Designing a minibinder against RecX

The target is the regulatory protein RecX from Spiribacter.

Target sequence: MNLPKPTPEYEEVRERCLGLLARREHSRRELLRKLKQRGFDDAEIAHQVLDDLEEQGLLSEARFVESFVRTRIESGHGPLKIRAALQERGIGSAVASQALDDDRSIWRERCRQTWYKRFGTAPEDRNEIARHTRFLASRGFESEDIRAVLQEVTKASRHD

Starting minibinder: MSKEMIKLKIEILEELLERVYENKSIYELIKEALKKRGLFEDASIVFDPFGIVILFDGDWINLGTDDVDDKEILAKTIKEKIEKYKEELSS

Computed backbone of the complex, before any changes:
């Protein structure tokens, strides 16, 4: 099959995308945004390049999502924040939900570990409970997991 | 997200945009903006391979840029985020 010879603009956009992908995985939306910020405004050329890179396996939504989720979990982020950030980067809600579909007990344990790293000592009154709750919420943990963790650490403190 | 939180995020971002070309790092600018509003003590400013995340007051701002030293890209990114929040406020 004979393909049209790429234009100079195509090659320039492709080289730029390859440079970005060499540094880390990207979503399609991220690459389009970065190209626009750098003066590459031709959407047809950009989409053609990205389609080719996907076909060649150099651009992968799956690898981006796996890398992003792993990094944010390691940084102590909860599923609500990770989901919002994936959606901002153009990842569909079904894909984001599947990527964050760890067992509830695993997300609760991650919440507990994030709590322990920041505080480590049970909240002593309503003001401290509110403060601990707000922190874990800013990390994107779900309200049910936050409540369970704080109830658990408060009970453990009283039995000691 | 409440309209009050959206307005707060816009206010913070507009201050960052006004100051982005100063001889200070984006970290220092974010820190100062949060301190001015009494939000810094329990906040976090996270730099990771996927960008800058500002965590405060039970919520967050994802800037989404990993070009932390390029003031031109920072300005464009901050402008884009302000525009997105303003659209959200209007809906």
């Amino acid at each position: 099959m004979n393909l049209p010879k790429p234009t100079p603009e195509y090659e320039e956009v492709r080289e730029r995308c390859l440079g970005l992908l060499a540094r880390r995985e990207h979503s399609r939306r991220e690459l389009l945004r970065k190209l626009k910020q750098r003066g590459f405004d031709d959407a047809e050329i950009a989409h053609q390049v990205l389609d080719d890179l996907e076909e060649q396996g150099l651009l992968s939504e799956a690898r981006f999502v796996e890398s992003f989720v792993r990094t944010r979990i390691e940084s102590g982020h909860g599923p609500l924040k990770i989901r919002a950030a994936l959606q901002e980067r153009g990842i569909g809600s079904a894909v984001a939900s599947q990527a964050l579909d760890d067992d509830r007990s695993i997300w609760r344990e991650r919440c507990r570990q994030t709590w322990y790293k920041r505080f480590g000592t049970a909240p002593e009154d309503r003001n401290e409970i509110a403060r601990h709750t707000r922190f874990l919420a800013s990390r994107g943990f779900e309200s049910e997991d936050i409540r369970a963790v704080l109830q658990e650490v408060t009970k453990a403190s009283r039995h000691d | 997200m409440s309209k009050e939180m959206i307005k707060l995020k816009i206010e913070i971002l507009e201050e960052l945009l006004e100051r982005v070309y100063e001889n200070k790092s984006i970290y220092e600018l974010i820190k100062e903006a949060l301190k001015k509003r009494g939000l810094f003590e329990d906040a976090s400013i996270v730099f990771d391979p996927f960008g800058i995340v500002i965590l405060f007051d039970g919520d967050w701002i994802n800037l989404g840029t990993d070009d932390v030293d390029d003031k031109e890209i920072l300005a464009k990114t901050i402008k884009e985020k302000i525009e997105k929040y303003k659209e959200e406020l209007s809906s």

Every structure and outcome here expresses how a structure prediction model sees the interface, and none comes from an experiment.

1. The starting design is the first template, the best design so far. Its loop residue D67 forms a salt bridge with target R38. In helix 3, K76 packs against target Q37 and hydrogen-bonds to its backbone, while E80 grazes target R33 and Q37. What follows from D to W at position 67, K to Y at 76 and E to D at 80?

Prediction: Affinity decreases sharply, and the template stays. The candidate cannot be placed confidently on the target. Removing the charge opposite R38 may contribute, but the mutations cannot be judged separately.

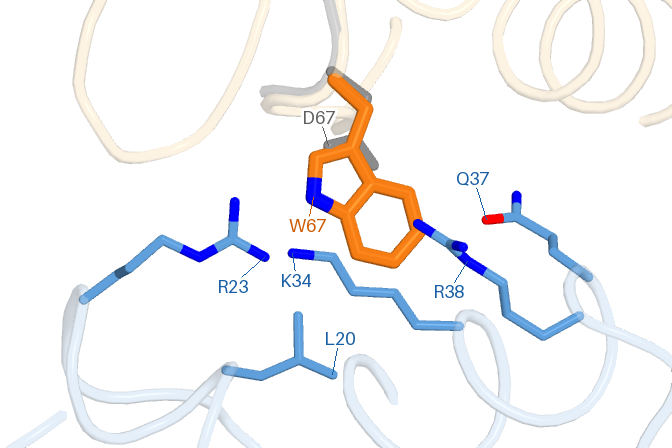
D to W at position 67 near target R23, K34, Q37 and R38, with the old side chain gray, the new one orange and target residues blue. Only one of the repeated predictions is pictured each time, with dashes for its possible hydrogen bonds; the text follows the consensus of the predictions, so the two can differ.

2. Binder D48, in strand 1, rests on target T71 and pairs with R72. In helix 3, K76 meets target Q37 and K84 brushes target E88. How does the design fare with D to Y at position 48, K to R at 76 and K to R at 84?

Prediction: This is a far poorer predicted binder, with no reliable binding arrangement, and it is dropped. The arginines preserve charge whereas tyrosine cannot form a salt bridge, making position 48 a plausible but unproven culprit.

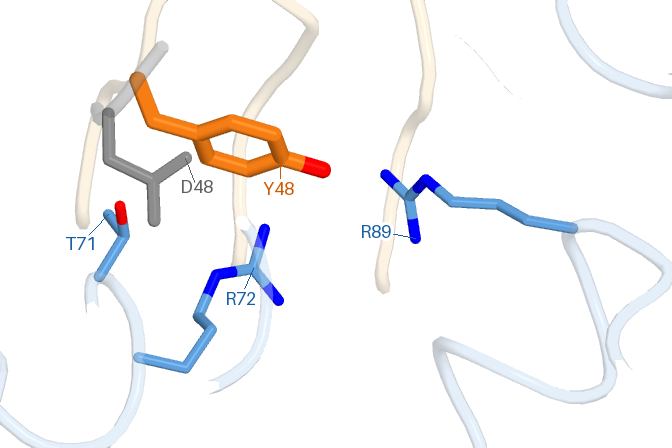
D to Y at position 48, overlaid on the template's pose, with target T71, R72 and R89.

3. In binder strand 3, D59 skims target S138 and W60 lies against target L80, K81 and S138. Loop residue D66 pairs with target R24 and K34. What is the effect of D to S at position 59, W to V at 60 and D to E at 66?

Prediction: The combination is tolerated, with little change, and the template stays. S59 still skims S138, V60 touches only target K81, and E66 keeps the salt bridges. The large ring at 60 appears dispensable in this setting.

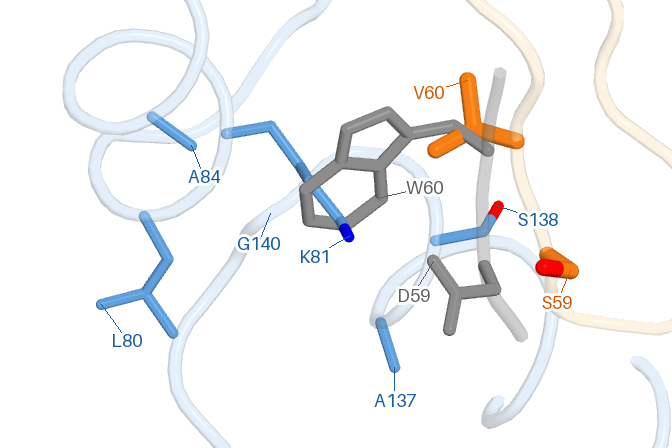
W to V at position 60 and D to S at 59, with target L80, K81 and S138.

4. Binder strand 2 presents V53 to target K81, and L55 to target K81, S138 and R139. What happens with V to T at position 53 and L to F at 55?

Prediction: Affinity increases, and this candidate becomes the template. T53 stays against K81, while F55 keeps leucine's partners and also reaches target H77. Binder D57 gains a salt bridge and a backbone hydrogen bond with target R134. The broader aromatic surface may help, although neither mutation can claim the gain alone.

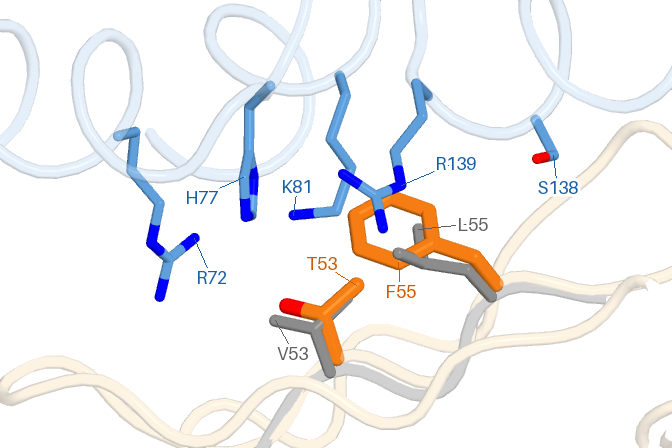
L to F at position 55 and V to T at 53, with target H77, K81, S138 and R139.

5. Binder N62, in strand 3, packs against and hydrogen-bonds to target E88. I73, in helix 3, leans on target Q37 and R38. How does the interface respond to N to W at position 62 and I to W at 73?

Prediction: The modelled interface deteriorates severely, so neither is kept. W62 makes only glancing contact with target R72 and E88. W73 adds target K34 to its partners, but the salt bridge from binder D67 to R38 disappears. The bulky rings may disturb the polar contacts around them.

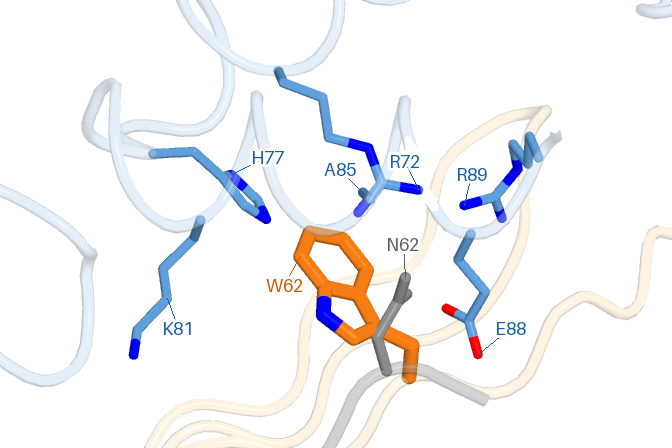
N to W at position 62, with target R72, K81, E88 and R89.

6. Binder loop residue D42 pairs with target R118 and R131, and F55 covers target H77, K81, S138 and R139. Where do D to N at position 42 and F to L at 55 lead?

Prediction: A weaker binder is expected, and the template stands. N42 still lies against R131 but forms no salt bridges, and L55 falls short of H77. Asparagine has nearly aspartate's shape, so any harm at 42 probably comes from the lost charge, though position 55 could also matter.

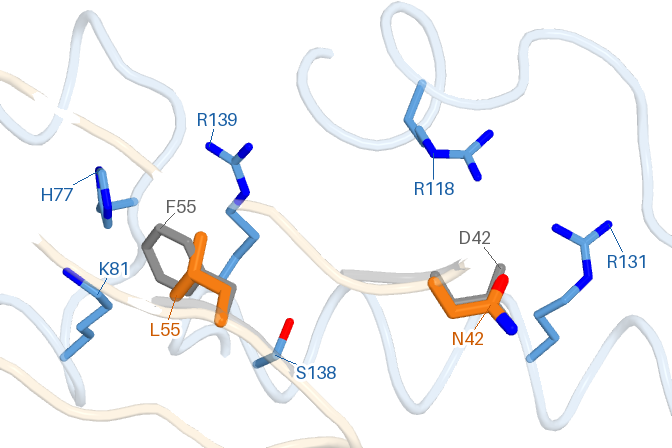
F to L at position 55 and D to N at 42, with target H77, K81, R118, R131, S138 and R139.

7. With binder D42 again paired with target R118 and R131, what does D to P at position 42 do by itself?

Prediction: Affinity decreases, and the mutation is discarded. P42 scarcely reaches R118. Binder E41 takes up a salt bridge with that arginine, but binder S44 and D57 lose their bonds to target R139 and R134, respectively. An acid seems to suit position 42, although proline also constrains the backbone.

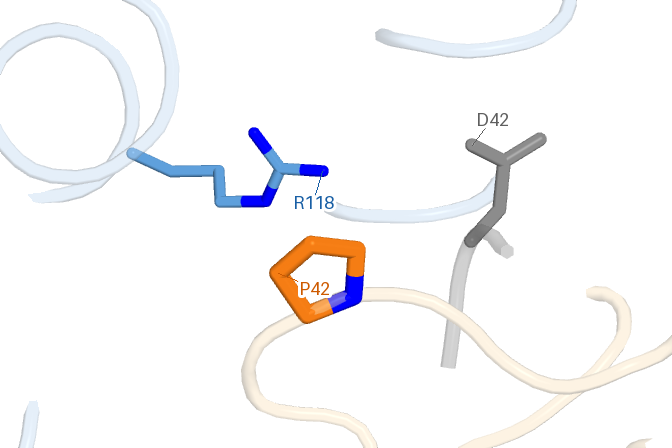
D to P at position 42 near target R118, with the old binder overlaid on the new pose.

8. In the template, W60 of strand 3 sits against target K81 and S138. What comes of W to Y at position 60?

Prediction: Affinity is essentially unchanged, and W60 remains. Y60 touches only target K81, as valine did, suggesting that this modest packing is enough. Binder D57 also lets go of target R134, so that link appears optional.

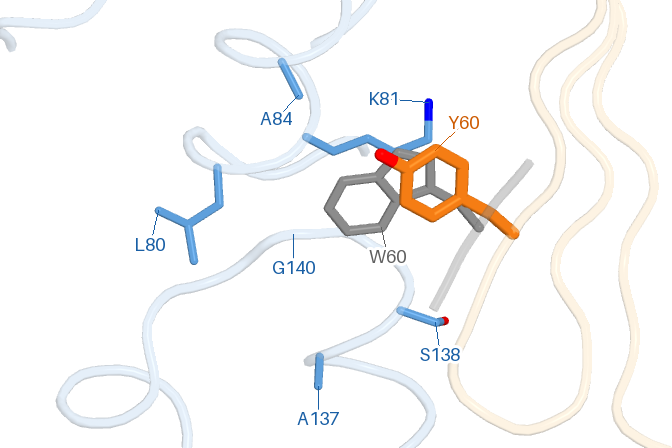
W to Y at position 60, with target L80, K81 and S138.

9. Binder N62 makes its hydrogen bond from strand 3 to target E88. How does N to F at position 62 compare?

Prediction: The mutation is highly damaging and is left behind. F62 packs against target R72 and R89 but cannot make that hydrogen bond. Together with the tryptophan candidate, this suggests that a large ring is ill suited to such charged surroundings.

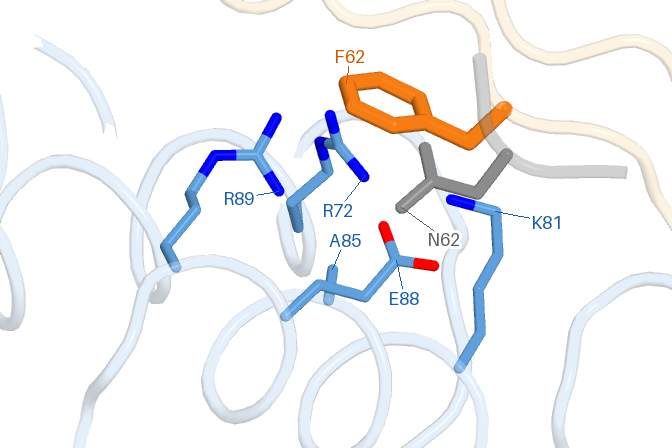
N to F at position 62, with target R72, K81, E88 and R89.

10. Binder E80, in helix 3, only brushes target R33 and Q37. What results from E to N at position 80?

Prediction: The candidate is expected to be a much weaker binder, and E80 stays. N80 has no lasting contact with the target. Glutamate's reach and negative charge near R33 may matter, but its faint contacts do not explain so large a loss.

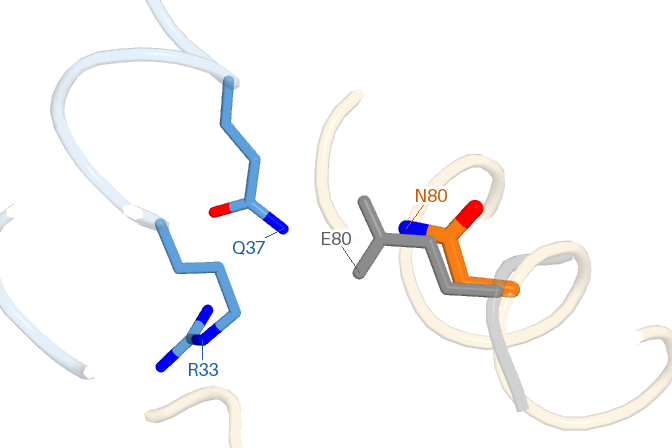
E to N at position 80, with target R33 and Q37.

11. Binder loop residue F50 nestles among target R24, F64, S67, F68 and T71, with a backbone hydrogen bond to R89. Binder D66 pairs with target R24 and K34. What about F to Q at position 50 with D to Q at 66?

Prediction: Affinity falls steeply, and the template is retained. No trustworthy arrangement of the complex emerges. The candidate gives up both an aromatic side chain in a partly hydrophobic pocket and an acid between basic residues, and either could be responsible.

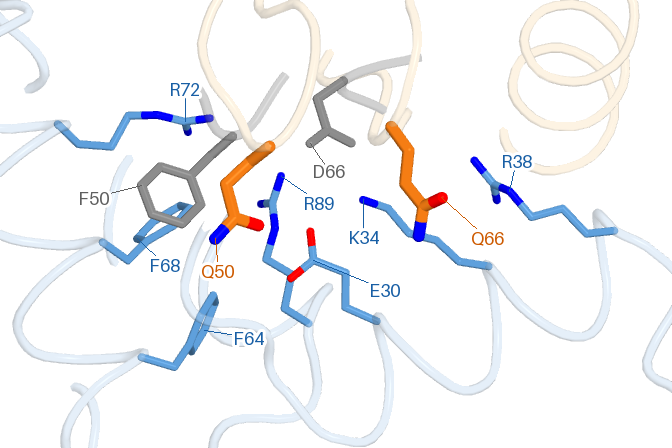
F to Q at position 50 and D to Q at 66, overlaid on the template's pose, with target K34, F64, F68 and R89.

12. Binder D59, in strand 3, makes slight contact with target S138. What is the consequence of D to G at position 59?

Prediction: The modelled interface deteriorates, so D59 is kept. G59 makes no steady contact, and hydrogen bonds from binder D57 to target R134 and binder N62 to target E88 vanish. Since serine was tolerated here in candidate 3, glycine's flexibility may be loosening the strand.

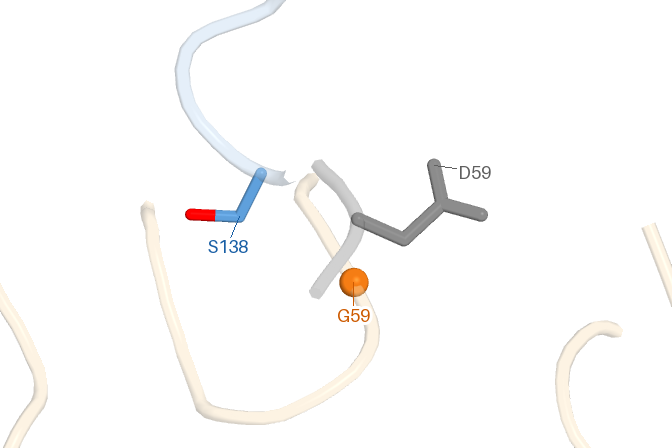
D to G at position 59, with target S138.

13. Binder N62 still packs against and hydrogen-bonds to target E88. What does N to D at position 62 bring?

Prediction: This is a better predicted binder, and it becomes the template. D62 forms salt bridges with target K81 and R89. Those attractions apparently outweigh the repulsion from nearby E88, and aspartate supplies them without adding bulk.

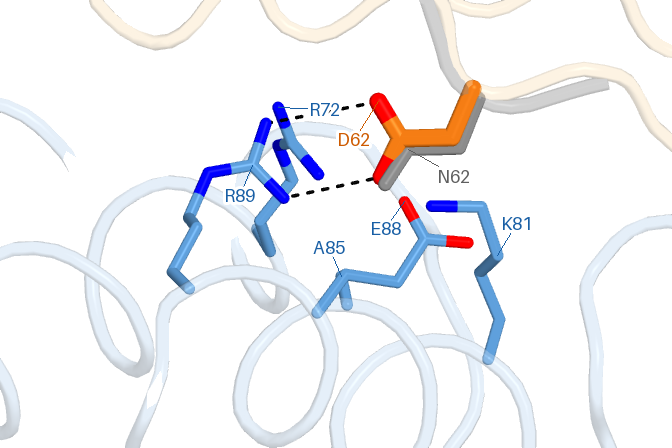
N to D at position 62, with target R72, K81, E88 and R89.

14. Binder F50 occupies the pocket beside target F64 and F68, while T77 in helix 3 hydrogen-bonds to target R33 and Q37. How do F to Q at position 50 and T to H at 77 play out?

Prediction: The pair is severely damaging and is not adopted. Q50 keeps target R24, F68 and the backbone bond to R89 but loses F64, S67 and T71. Binder H77 still bonds to Q37 but merely packs against R33. Both candidates with Q50 fare badly, which points to the missing ring, though neither tests it alone.

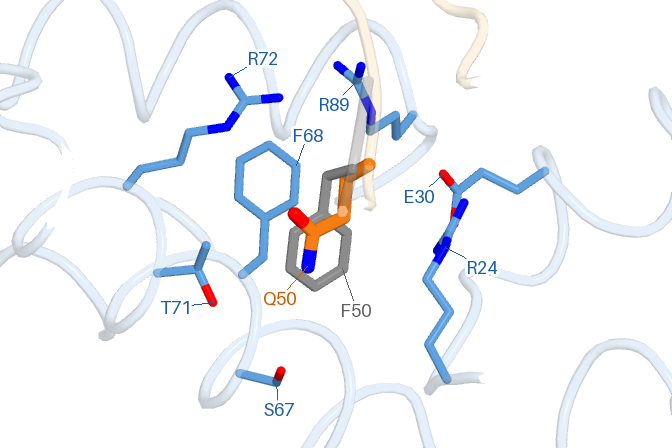
F to Q at position 50, with target R24, S67, F68, T71 and R89.

15. From strand 2, binder F55 spans target H77, K81, S138 and R139. What follows from F to V at position 55?

Prediction: Affinity holds about level, and F55 stays. V55 touches only S138, but binder V46 now packs against target H77 and binder T53 against target K81. These neighbors may compensate, so a ring at 55 does not seem essential.

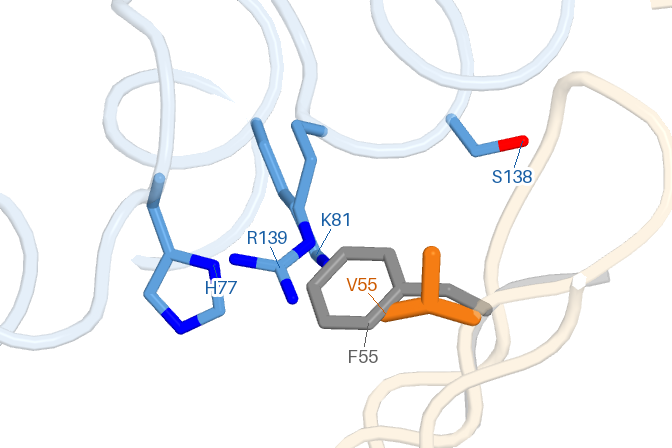
F to V at position 55, with target H77, K81, S138 and R139.

16. Binder W60 rests on target K81. In the loop after strand 3, G64 grazes target R33 and R89, and D66 pairs with target R24 and K34. What happens with W to Y at position 60, G to D at 64 and D to E at 66?

Prediction: The combination is advantageous and becomes the template. Y60 and E66 preserve the old contacts. D64 makes a backbone hydrogen bond to R33 and takes over the salt bridge to R89 from binder D62, despite lying near target E88. The added acid is a plausible source of the gain, but it is not tested alone.

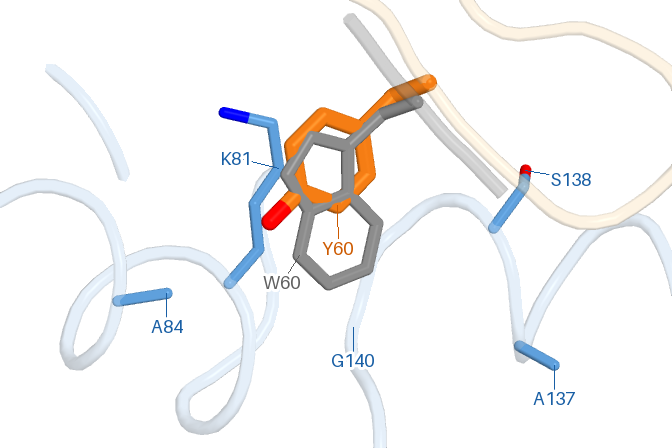
W to Y at position 60, with target K81, A84 and S138.

17. Binder F55 lies against target H77, K81, S138 and R139, and loop residue E66 pairs with target R24 and K34. How does the design fare with F to Y at position 55 and E to N at 66?

Prediction: Affinity decreases, and the template is unchanged. Y55 keeps its packing and adds a hydrogen bond to target H77, while N66 only brushes target R23, R24 and K34. The lost salt bridges are the likelier cause, consistent with the poor result of the candidate carrying Q66.

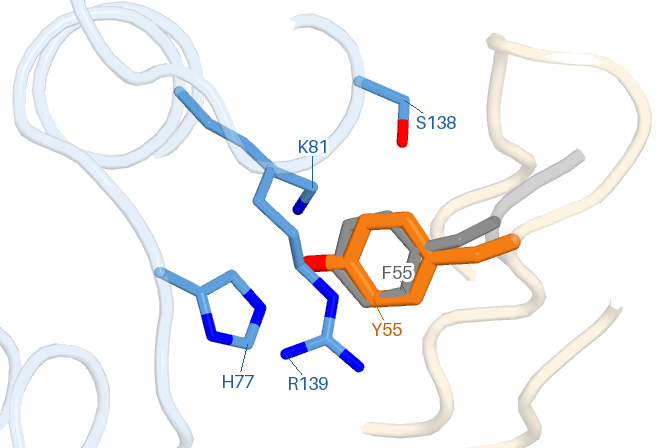
F to Y at position 55, with target H77, K81, S138 and R139.

Candidate 16 is the best overall, a far better predicted binder than the starting design, with a confidently modelled interface. It carries T53 and F55 from candidate 4, D62 from candidate 13, and its own Y60, D64 and E66.

Final sequence: MSKEMIKLKIEILEELLERVYENKSIYELIKEALKKRGLFEDASIVFDPFGITIFFDGDYIDLDTEDVDDKEILAKTIKEKIEKYKEELSS

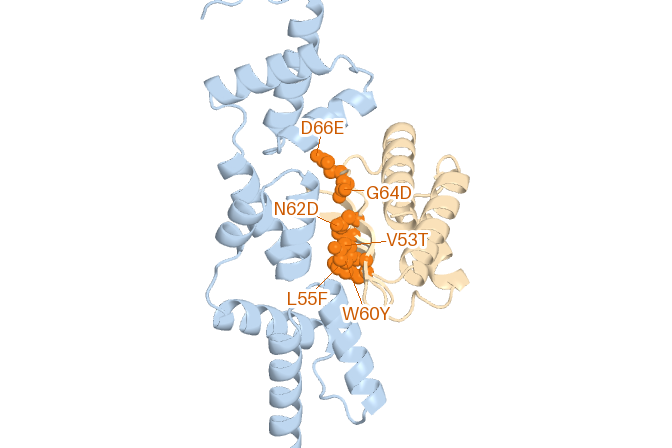
The final complex, with the target pale blue, the binder pale orange and side chains that differ from the start as orange spheres.

Against this largely basic surface, the predictions favor well-placed acids. In the final design, binder D42 meets target R118 and R131, D62 meets K81, D64 meets R89, E66 meets R24 and K34, and E80 meets R33. Single mutations support the choices at 42, 62 and 80, while the evidence at 64 and 66 comes from combinations. Binder D48 and D67, opposite target R72 and R38, also look worth keeping, though they are only changed alongside other residues.

For packing, the predictions favor phenylalanine at binder position 50, against target F64 and F68, with I73, K76 and T77 of helix 3 along target Q37 and R38. Binder positions 55 and 60 are more forgiving, accepting an aromatic ring or valine. The changes to avoid are large rings at 62, glycine at 59, glutamine at 50, and neutral replacements for the acids at 42, 66 and 80.